The target is a glucuronosyltransferase from Parahaliea, possibly a single domain of it.

Target sequence: MIFLTVGTQLPFDRLVATVDAYCAAHPGEEVFGQIGDGRYQPENFAAVPFLSATQCRSQFRRAELVIAHVGIGSIFTALEFAKPIVMMARLAQHSEHRDNHQEQTLRYFSRLQHCYPINDADQLADALVQARQHPEQRETVSRFAPETTLNALRKVLA

Starting nanobody binder, numbered sequentially along the chain: EVQLQESGGGLVQAGGSLRLSCAASGSISNAFMTGWYRQAPGKQREVVAVIFDDGGTSYVDSVKGRFTISRDNAKNTVYLQMNSLKPEDTAVYYCNVWWGFSPRDSEWGKGTLVTVSS

Here is the predicted structure of the unmutated complex.
Amino acid sequence: MIFLTVGTQLPFDRLVATVDAYCAAHPGEEVFGQIGDGRYQPENFAAVPFLSATQCRSQFRRAELVIAHVGIGSIFTALEFAKPIVMMARLAQHSEHRDNHQEQTLRYFSRLQHCYPINDADQLADALVQARQHPEQRETVSRFAPETTLNALRKVLA
Amino acid sequence: EVQLQESGGGLVQAGGSLRLSCAASGSISNAFMTGWYRQAPGKQREVVAVIFDDGGTSYVDSVKGRFTISRDNAKNTVYLQMNSLKPEDTAVYYCNVWWGFSPRDSEWGKGTLVTVSS
């Protein structure tokens, strides 16, 4: 099972629609989604608007792979449970966020093993193939060296 | 093979209440999740509320605090208590059960119309 999350703050219709189209083309794929209250409603996988923190962690634990927005909480939780994560950033040009700060976070975390960035819908299938070739990763946040890592942690803790 | 029958829809004034029922022809106690969707004119069908096999619930923000989902496993029935109804809640409400994560592992009711007049 693949767990899709867009977090709890903002909808992410582009990502939800991307995954829905993928499931339509791959009817054997099993996806469960936390999709917020956006306008796009998937037809090809089970979804809910929101999960409690406990329910969300349970989905990370049971999933073989995570598809997510670029959120530090989602990334750290995937790494905690040693799950590969495919990540898409919200973009201001799509009215998904007020600015493009998630692109900076995406560039940082794309250096970690088993973090698989995508920008567009057509990259999802290949990213899933790559993520499945490396089904376990044990990257930890305790390997902090650069100041950009410390700043990312300060934003999570603020 | 499980069939779902909704009831309790109708016309209600704003501020009023309705209770929807969804009776299943078989056991739903082992379903991954059971819930209510709605479709307003000109819109896609959206998730309203779900109840999981562990008893946990999820609601869309627009109904949170006003709607309550519950389940009676002995009667194979799921309820949606709708309070403080608004004209924006006007829709066809569908009961739904997910046994798995793909559409082929789900069952849908035929829907019941809820109309909220101002």
């Amino acid at each position: 099972m693949i767990f899709l999350t867009v977090g709890t703050q903002l909808p992410f219709d582009r990502l939800v629609a991307t995954v829905d189209a993928y499931c339509a083309a791959h009817p054997g794929e099993e996806v469960f989604g936390q999709i917020g209250d956006g306008r796009y409603q998937p037809e090809n996988f089970a979804a809910v608007p929101f999960l409690s923190a406990t329910q969300c962690r349970s989905q990370f634990r049971r999933a073989e792979l995570v598809i997510a927005h670029v959120g530090i909480g989602s990334i750290f939780t995937a790494l905690e449970f040693a799950k590969p994560i495919v990540m898409m950033a919200r973009l201001a040009q799509h009215s998904e966020h007020r600015d493009n700060h998630q692109e900076q976070t995406l560039r940082y975390f794309s250096r970690l093993q088993h973090c698989y960035p995508i920008n567009d819908a057509d990259q999802l299938a290949d990213a899933l193939v790559q993520a499945r070739q490396h089904p376990e990763q044990r990257e930890t946040v305790s390997r902090f060296a650069p100041e950009t890592t410390l700043n990312a942690l300060r934003k999570v803790l603020a | 093979e499980v069939q779902l029958q909704e009831s309790g829809g109708g016309l209600v004034q704003a501020g009023g209440s309705l209770r929807l029922s969804c009776a299943a022809s078989g056991s739903i106690s082992n379903a991954f999740m059971t819930g209510w969707y709605r479709q307003a004119p000109g819109k896609q069908r959206e998730v309203v509320a779900v109840i999981f096999d562990d008893g946990g619930t999820s609601y869309v923000d627009s109904v949170k605090g006003r709607f309550t989902i519950s389940r009676d496993n002995a009667k194979n029935t799921v309820y949606l208590q709708m309070n403080s109804l608004k004209p924006e809640d006007t829709a066809v409400y569908y009961c739904n059960v997910w046994w798995g994560f793909s559409p082929r592992d789900s069952e849908w009711g035929k829907g019941t119309l809820v109309t909220v007049s101002s």

All structures and binding effects here are computational predictions, with no experimental measurements behind them.

## Mutant 1: S58D/F101W

The binder's Ser58, in CDR2, touches target Val48 and hydrogen-bonds to the Phe50 backbone. Its Phe101, in CDR3, contacts target Met1, Glu30 and Phe32 and forms a backbone hydrogen bond with Ala46. The S58D/F101W mutant's predicted grip is looser than before. No reliable binding mode emerges, so neither the added charge nor the larger ring can be singled out.

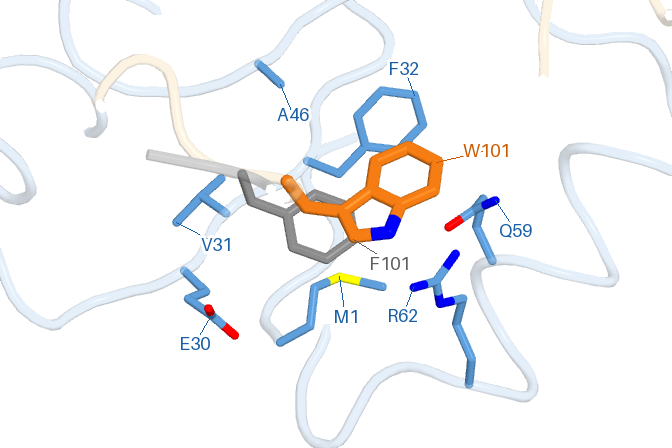
F101W laid onto the earlier pose near target Met1, Glu30, Phe32 and Ala46, with the old side chain gray, the new one orange and target residues blue. Dashes in these pictures mark polar contacts in a single prediction; only those that persist from model to model count as bonds in the text.

## Mutant 2: F32L

The binder's Phe32, in CDR1, rests against the target's own Phe32. F32L probably leaves the binder holding less tightly. Leucine finds no lasting partner, and contacts from binder Met33 to target Val48 and binder Phe101 to target Ala46 disappear. A broad aromatic face may be needed to reach the target's ring.

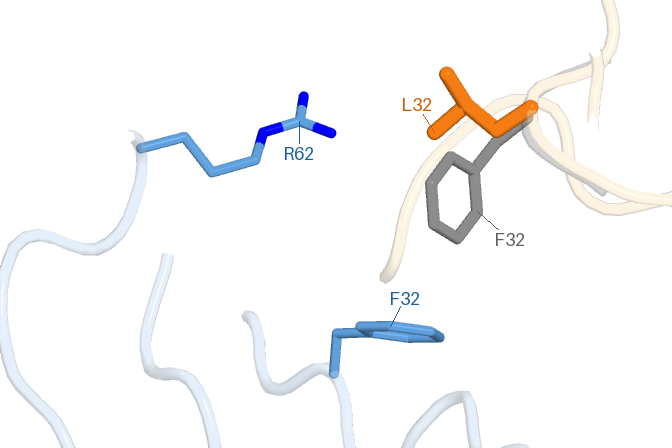
F32L beside target Phe32 and Arg62.

## Mutant 3: S58T/P103F

Binder Ser58 meets target Val48 and Phe50, while Pro103, in CDR3, lies against target Asn44. Think of S58T/P103F as a predicted downgrade to binding. Both replacements keep those contacts, but binder Met33 leaves target Val48, and framework residues Gln44 and Glu46 lose contacts with target Gln41. Added bulk at either site may shift the binder.

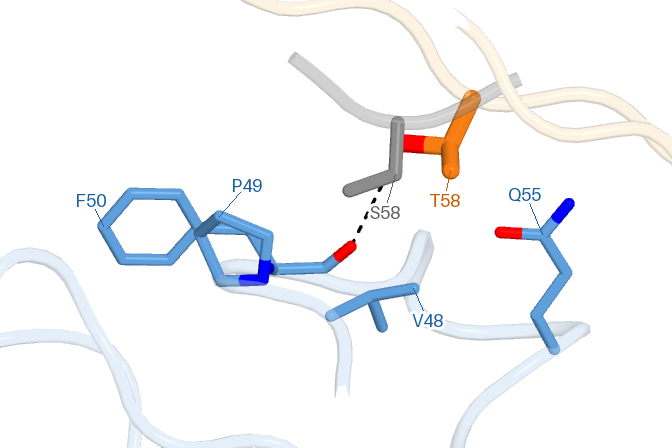
S58T beside target Val48 and Phe50.

## Mutant 4: F101L/S102T

Binder Phe101 touches target Met1, Glu30, Phe32 and Ala46; neighboring Ser102 has no stable contact. F101L/S102T improves predicted binding, and this mutant becomes the incumbent.

Leu101 keeps only Met1 and Glu30, Thr102 reaches target Gly28, and the backbone of binder Thr57 hydrogen-bonds to target Gln55. Binder Met33 loses target Phe32 and Val48, and binder Gln44 its bond to target Gln41. The pair may seat CDR3 better against the target loop around Gly28, though neither mutation can claim the credit alone.

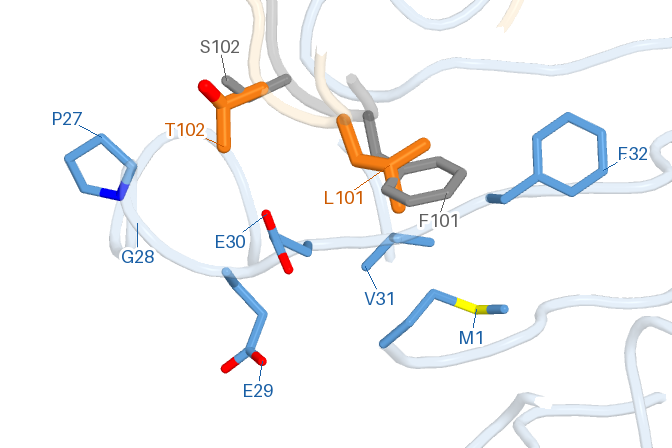
F101L/S102T beside target Met1, Gly28, Glu30 and Phe32.

## Mutant 5: L101M

The incumbent's Leu101 sits against target Met1 and Glu30. With L101M installed, the nanobody is expected to prove an inferior binder. Yet methionine adds target Val31 and restores the backbone bond to Ala46, while binder Met33 regains target Val48. These gains do not explain the result; perhaps the more flexible side chain costs more to immobilize.

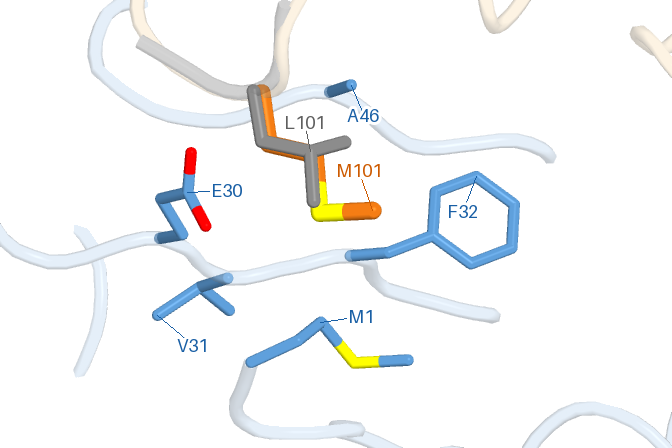
L101M beside target Met1, Glu30, Val31 and Ala46.

## Mutant 6: F32I

Binder Phe32 still leans on target Phe32. Once F32I is made, the modelled interaction is undermined. Isoleucine makes no persistent contact, and the bond from binder Thr57 to target Gln55 goes, although binder Val60 and Leu101 pick up target Asp37 and Phe32, respectively. As with leucine, hydrophobicity alone seems unable to replace the ring.

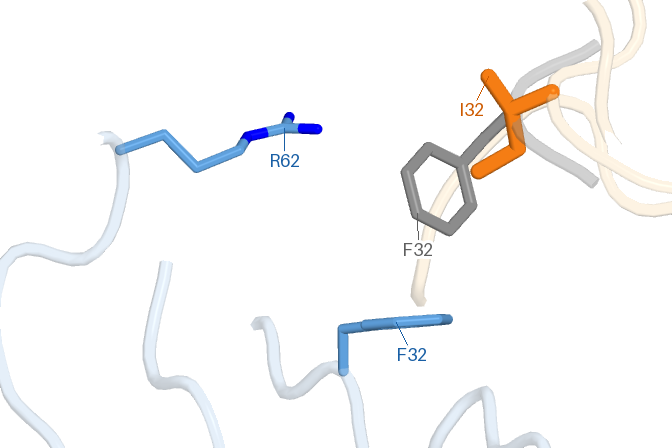
F32I beside target Phe32 and Arg62.

## Mutant 7: S58V

Binder Ser58 touches target Val48 and hydrogen-bonds to the Phe50 backbone. The S58V mutant's computed grip is tighter than before, making it the new incumbent.

Valine gives up the hydrogen bond and only grazes target Val48, Phe50, Leu51 and Gln55. Binder Phe32 gains target Arg62 and binder Gln44 bonds to the target's Arg39 backbone, while binder Val50 leaves target Val48. A small nonpolar group may suit this largely hydrophobic patch and let the binder settle differently.

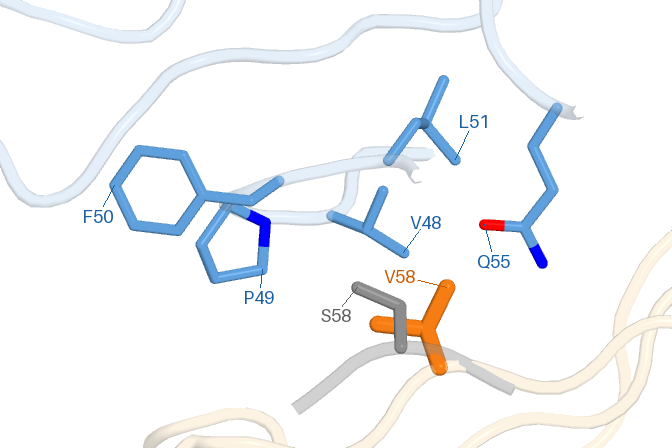
S58V beside target Val48, Phe50, Leu51 and Gln55.

## Mutant 8: F52Y

The binder's Phe52, in CDR2, nestles against target Phe32 and Leu51. F52Y probably leaves the binder holding far less tightly. The model finds no convincing placement for the mutant. Tyrosine adds only a hydroxyl, which may lack room or a hydrogen-bonding partner among these nonpolar neighbors.

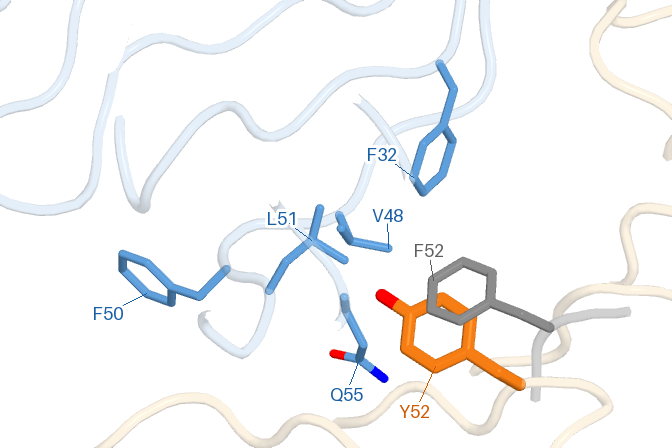
F52Y beside target Phe32, Val48 and Leu51.

## Mutant 9: V58S/L101F

Binder Val58 skims the target around Phe50, and Leu101 contacts target Met1 and Glu30; both mutations restore starting residues. Think of V58S/L101F as a downgrade to predicted binding.

The backbone contacts with target Phe50 and Ala46 return, as do contacts with Phe32, Val48 and Gln41. However, target Arg62 loses both binder Phe32 and the incumbent's salt bridge from Asp53, and the bond to target Arg39 goes. Engaging Arg62 may matter more than the recovered contacts.

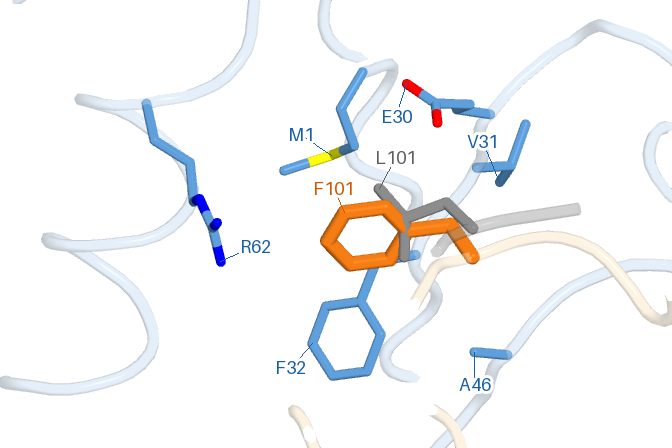
L101F beside target Met1, Glu30, Phe32 and Ala46.

## Mutant 10: F32E/T102Y

Binder Phe32 touches target Phe32 and Arg62, and Thr102 touches target Gly28. F32E/T102Y greatly weakens predicted binding. No dependable complex is modelled. Glutamate might complement Arg62, but it removes a ring that earlier mutants suggest is important; the bulky tyrosine could also contribute.

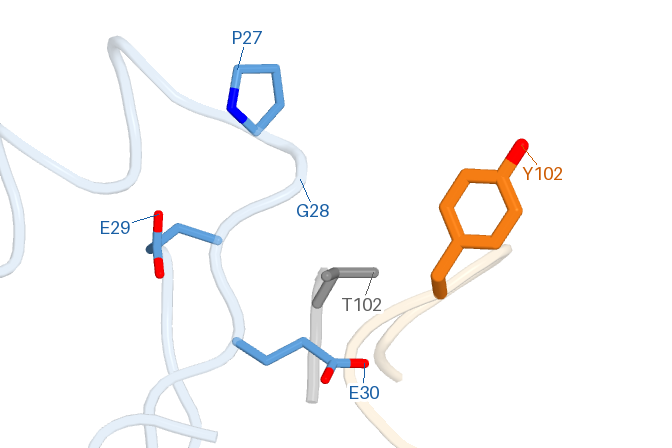
T102Y laid onto the earlier pose near target Pro27, Gly28, Glu29 and Glu30.

## Mutant 11: G56N/T102K

The binder's Gly56, in CDR2, brushes target Gln55, and Thr102 meets target Gly28. With G56N/T102K installed, the nanobody is predicted to be a roughly equivalent binder, so the incumbent stays. Asn56 remains marginal, Lys102 touches Gly28 and Glu30, and binder Pro103 gains target Cys23 and Pro27. Lysine plausibly suits this acidic stretch, but the pair brings no clear benefit.

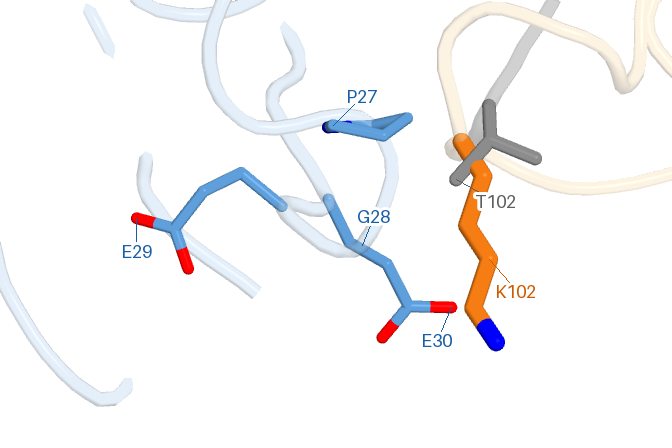
T102K beside target Pro27, Gly28, Glu29 and Glu30.

## Mutant 12: L101K

Binder Leu101 lies against target Met1 and Glu30. Once L101K is made, the predicted interaction is severely undermined. The binder adopts a different pose, with Lys101 forming a backbone hydrogen bond to target Gln113. Despite nearby Glu30, the original site appears to need nonpolar packing more than a complementary charge.

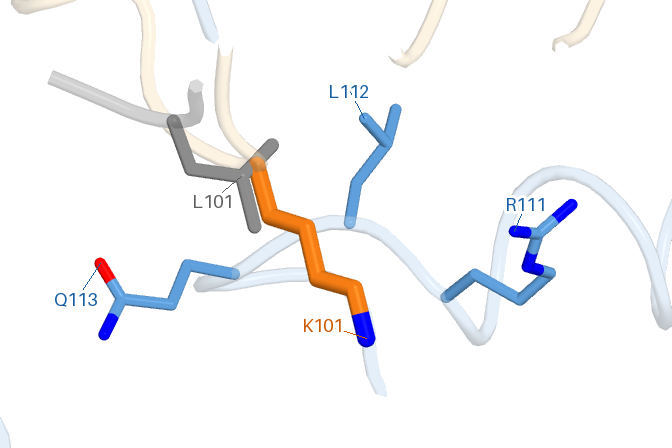
L101K near target Arg111, Leu112 and Gln113, with the old binder laid onto the new pose.

## Mutant 13: M33L

The binder's Met33, in CDR1, contacts target Ala46. The M33L mutant's modelled grip is looser than before. Leucine touches target Phe32 instead, perhaps because its shorter, branched side chain cannot follow methionine's path to Ala46.

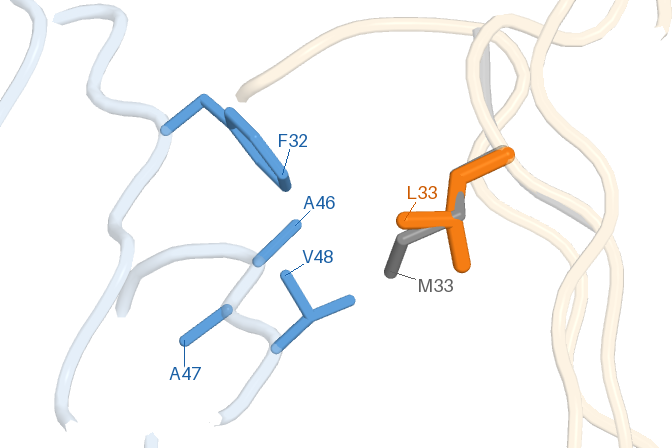
M33L beside target Phe32 and Ala46.

## Mutant 14: V58I/P103G

Binder Val58 lightly meets the target around Phe50, and Pro103 rests on target Asn44. V58I/P103G probably leaves the binder holding less tightly.

Ile58 presses against target Val48 and Phe50, Gly103 forms a backbone bond with Asn44, and contacts with target Val31 and Ala46 appear. But both contacts with target Arg62 vanish, as does the one with Gly28. Extra bulk at 58 or a more flexible CDR3 could be responsible.

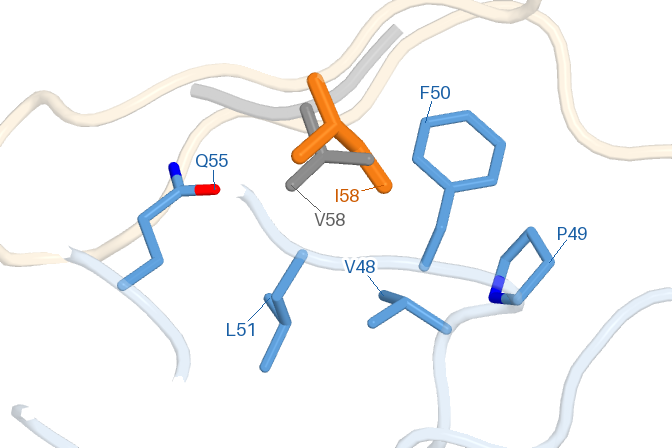
V58I beside target Val48 and Phe50.

## Mutant 15: D54I

The binder's Asp54, in CDR2, has no consistent contact with the target. Think of D54I as a large predicted downgrade to binding. Isoleucine only brushes target Ser58, Gln59 and Arg62, which hardly explains the loss. Aspartate may support the loop's shape or supply useful negative charge near Arg62.

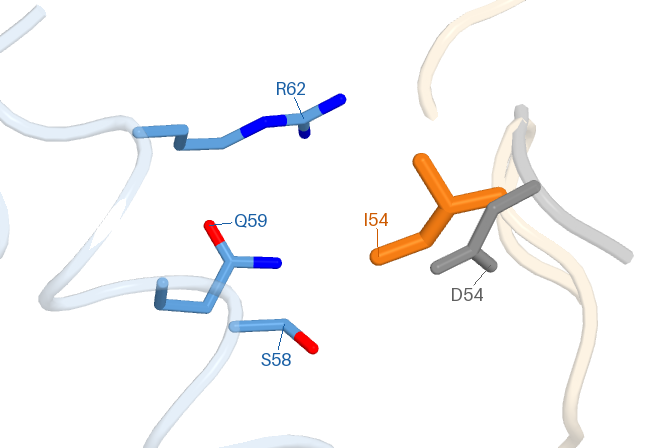
D54I near target Ser58, Gln59 and Arg62.

## What the target wants

The best design is mutant 7, carrying S58V/F101L/S102T. It is predicted to bind far better than the starting nanobody, with a confidently modelled interface.

Final sequence: EVQLQESGGGLVQAGGSLRLSCAASGSISNAFMTGWYRQAPGKQREVVAVIFDDGGTVYVDSVKGRFTISRDNAKNTVYLQMNSLKPEDTAVYYCNVWWGLTPRDSEWGKGTLVTVSS

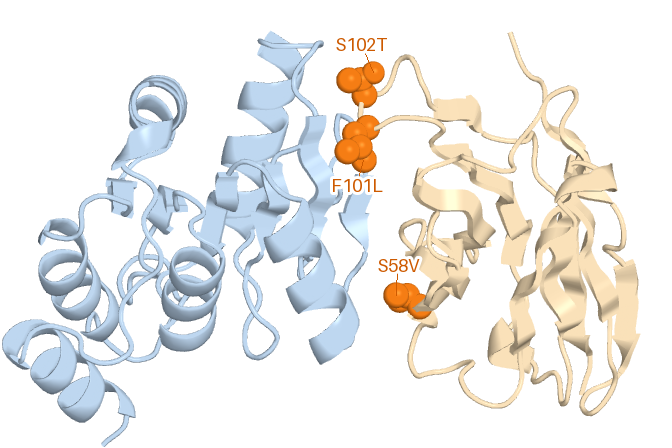
The final complex, with the target pale blue, the binder pale orange and side chains that differ from the start as orange spheres.

The predictions favor phenylalanines at binder positions 32 and 52, both against target Phe32, and methionine at 33, reaching target Ala46. Target Arg62 is met by binder Phe32 and Asp53, with Asp54 best retained alongside. Position 58 favors small, nonpolar valine over serine.

In CDR3, the favored arrangement places leucine at 101 against target Met1 and Glu30, threonine at 102 against Gly28, and proline at 103 against Asn44. Binder Trp98, never varied, covers target Phe45 and Ala46.

The predictions argue against aliphatic replacements at binder position 32, leucine at 33, a hydroxyl on the ring at 52, isoleucine at 54, and methionine or especially lysine at 101. Extra contacts alone are a poor guide: several mutants regain target Val48 or the Ala46 backbone bond and are still predicted to bind less well.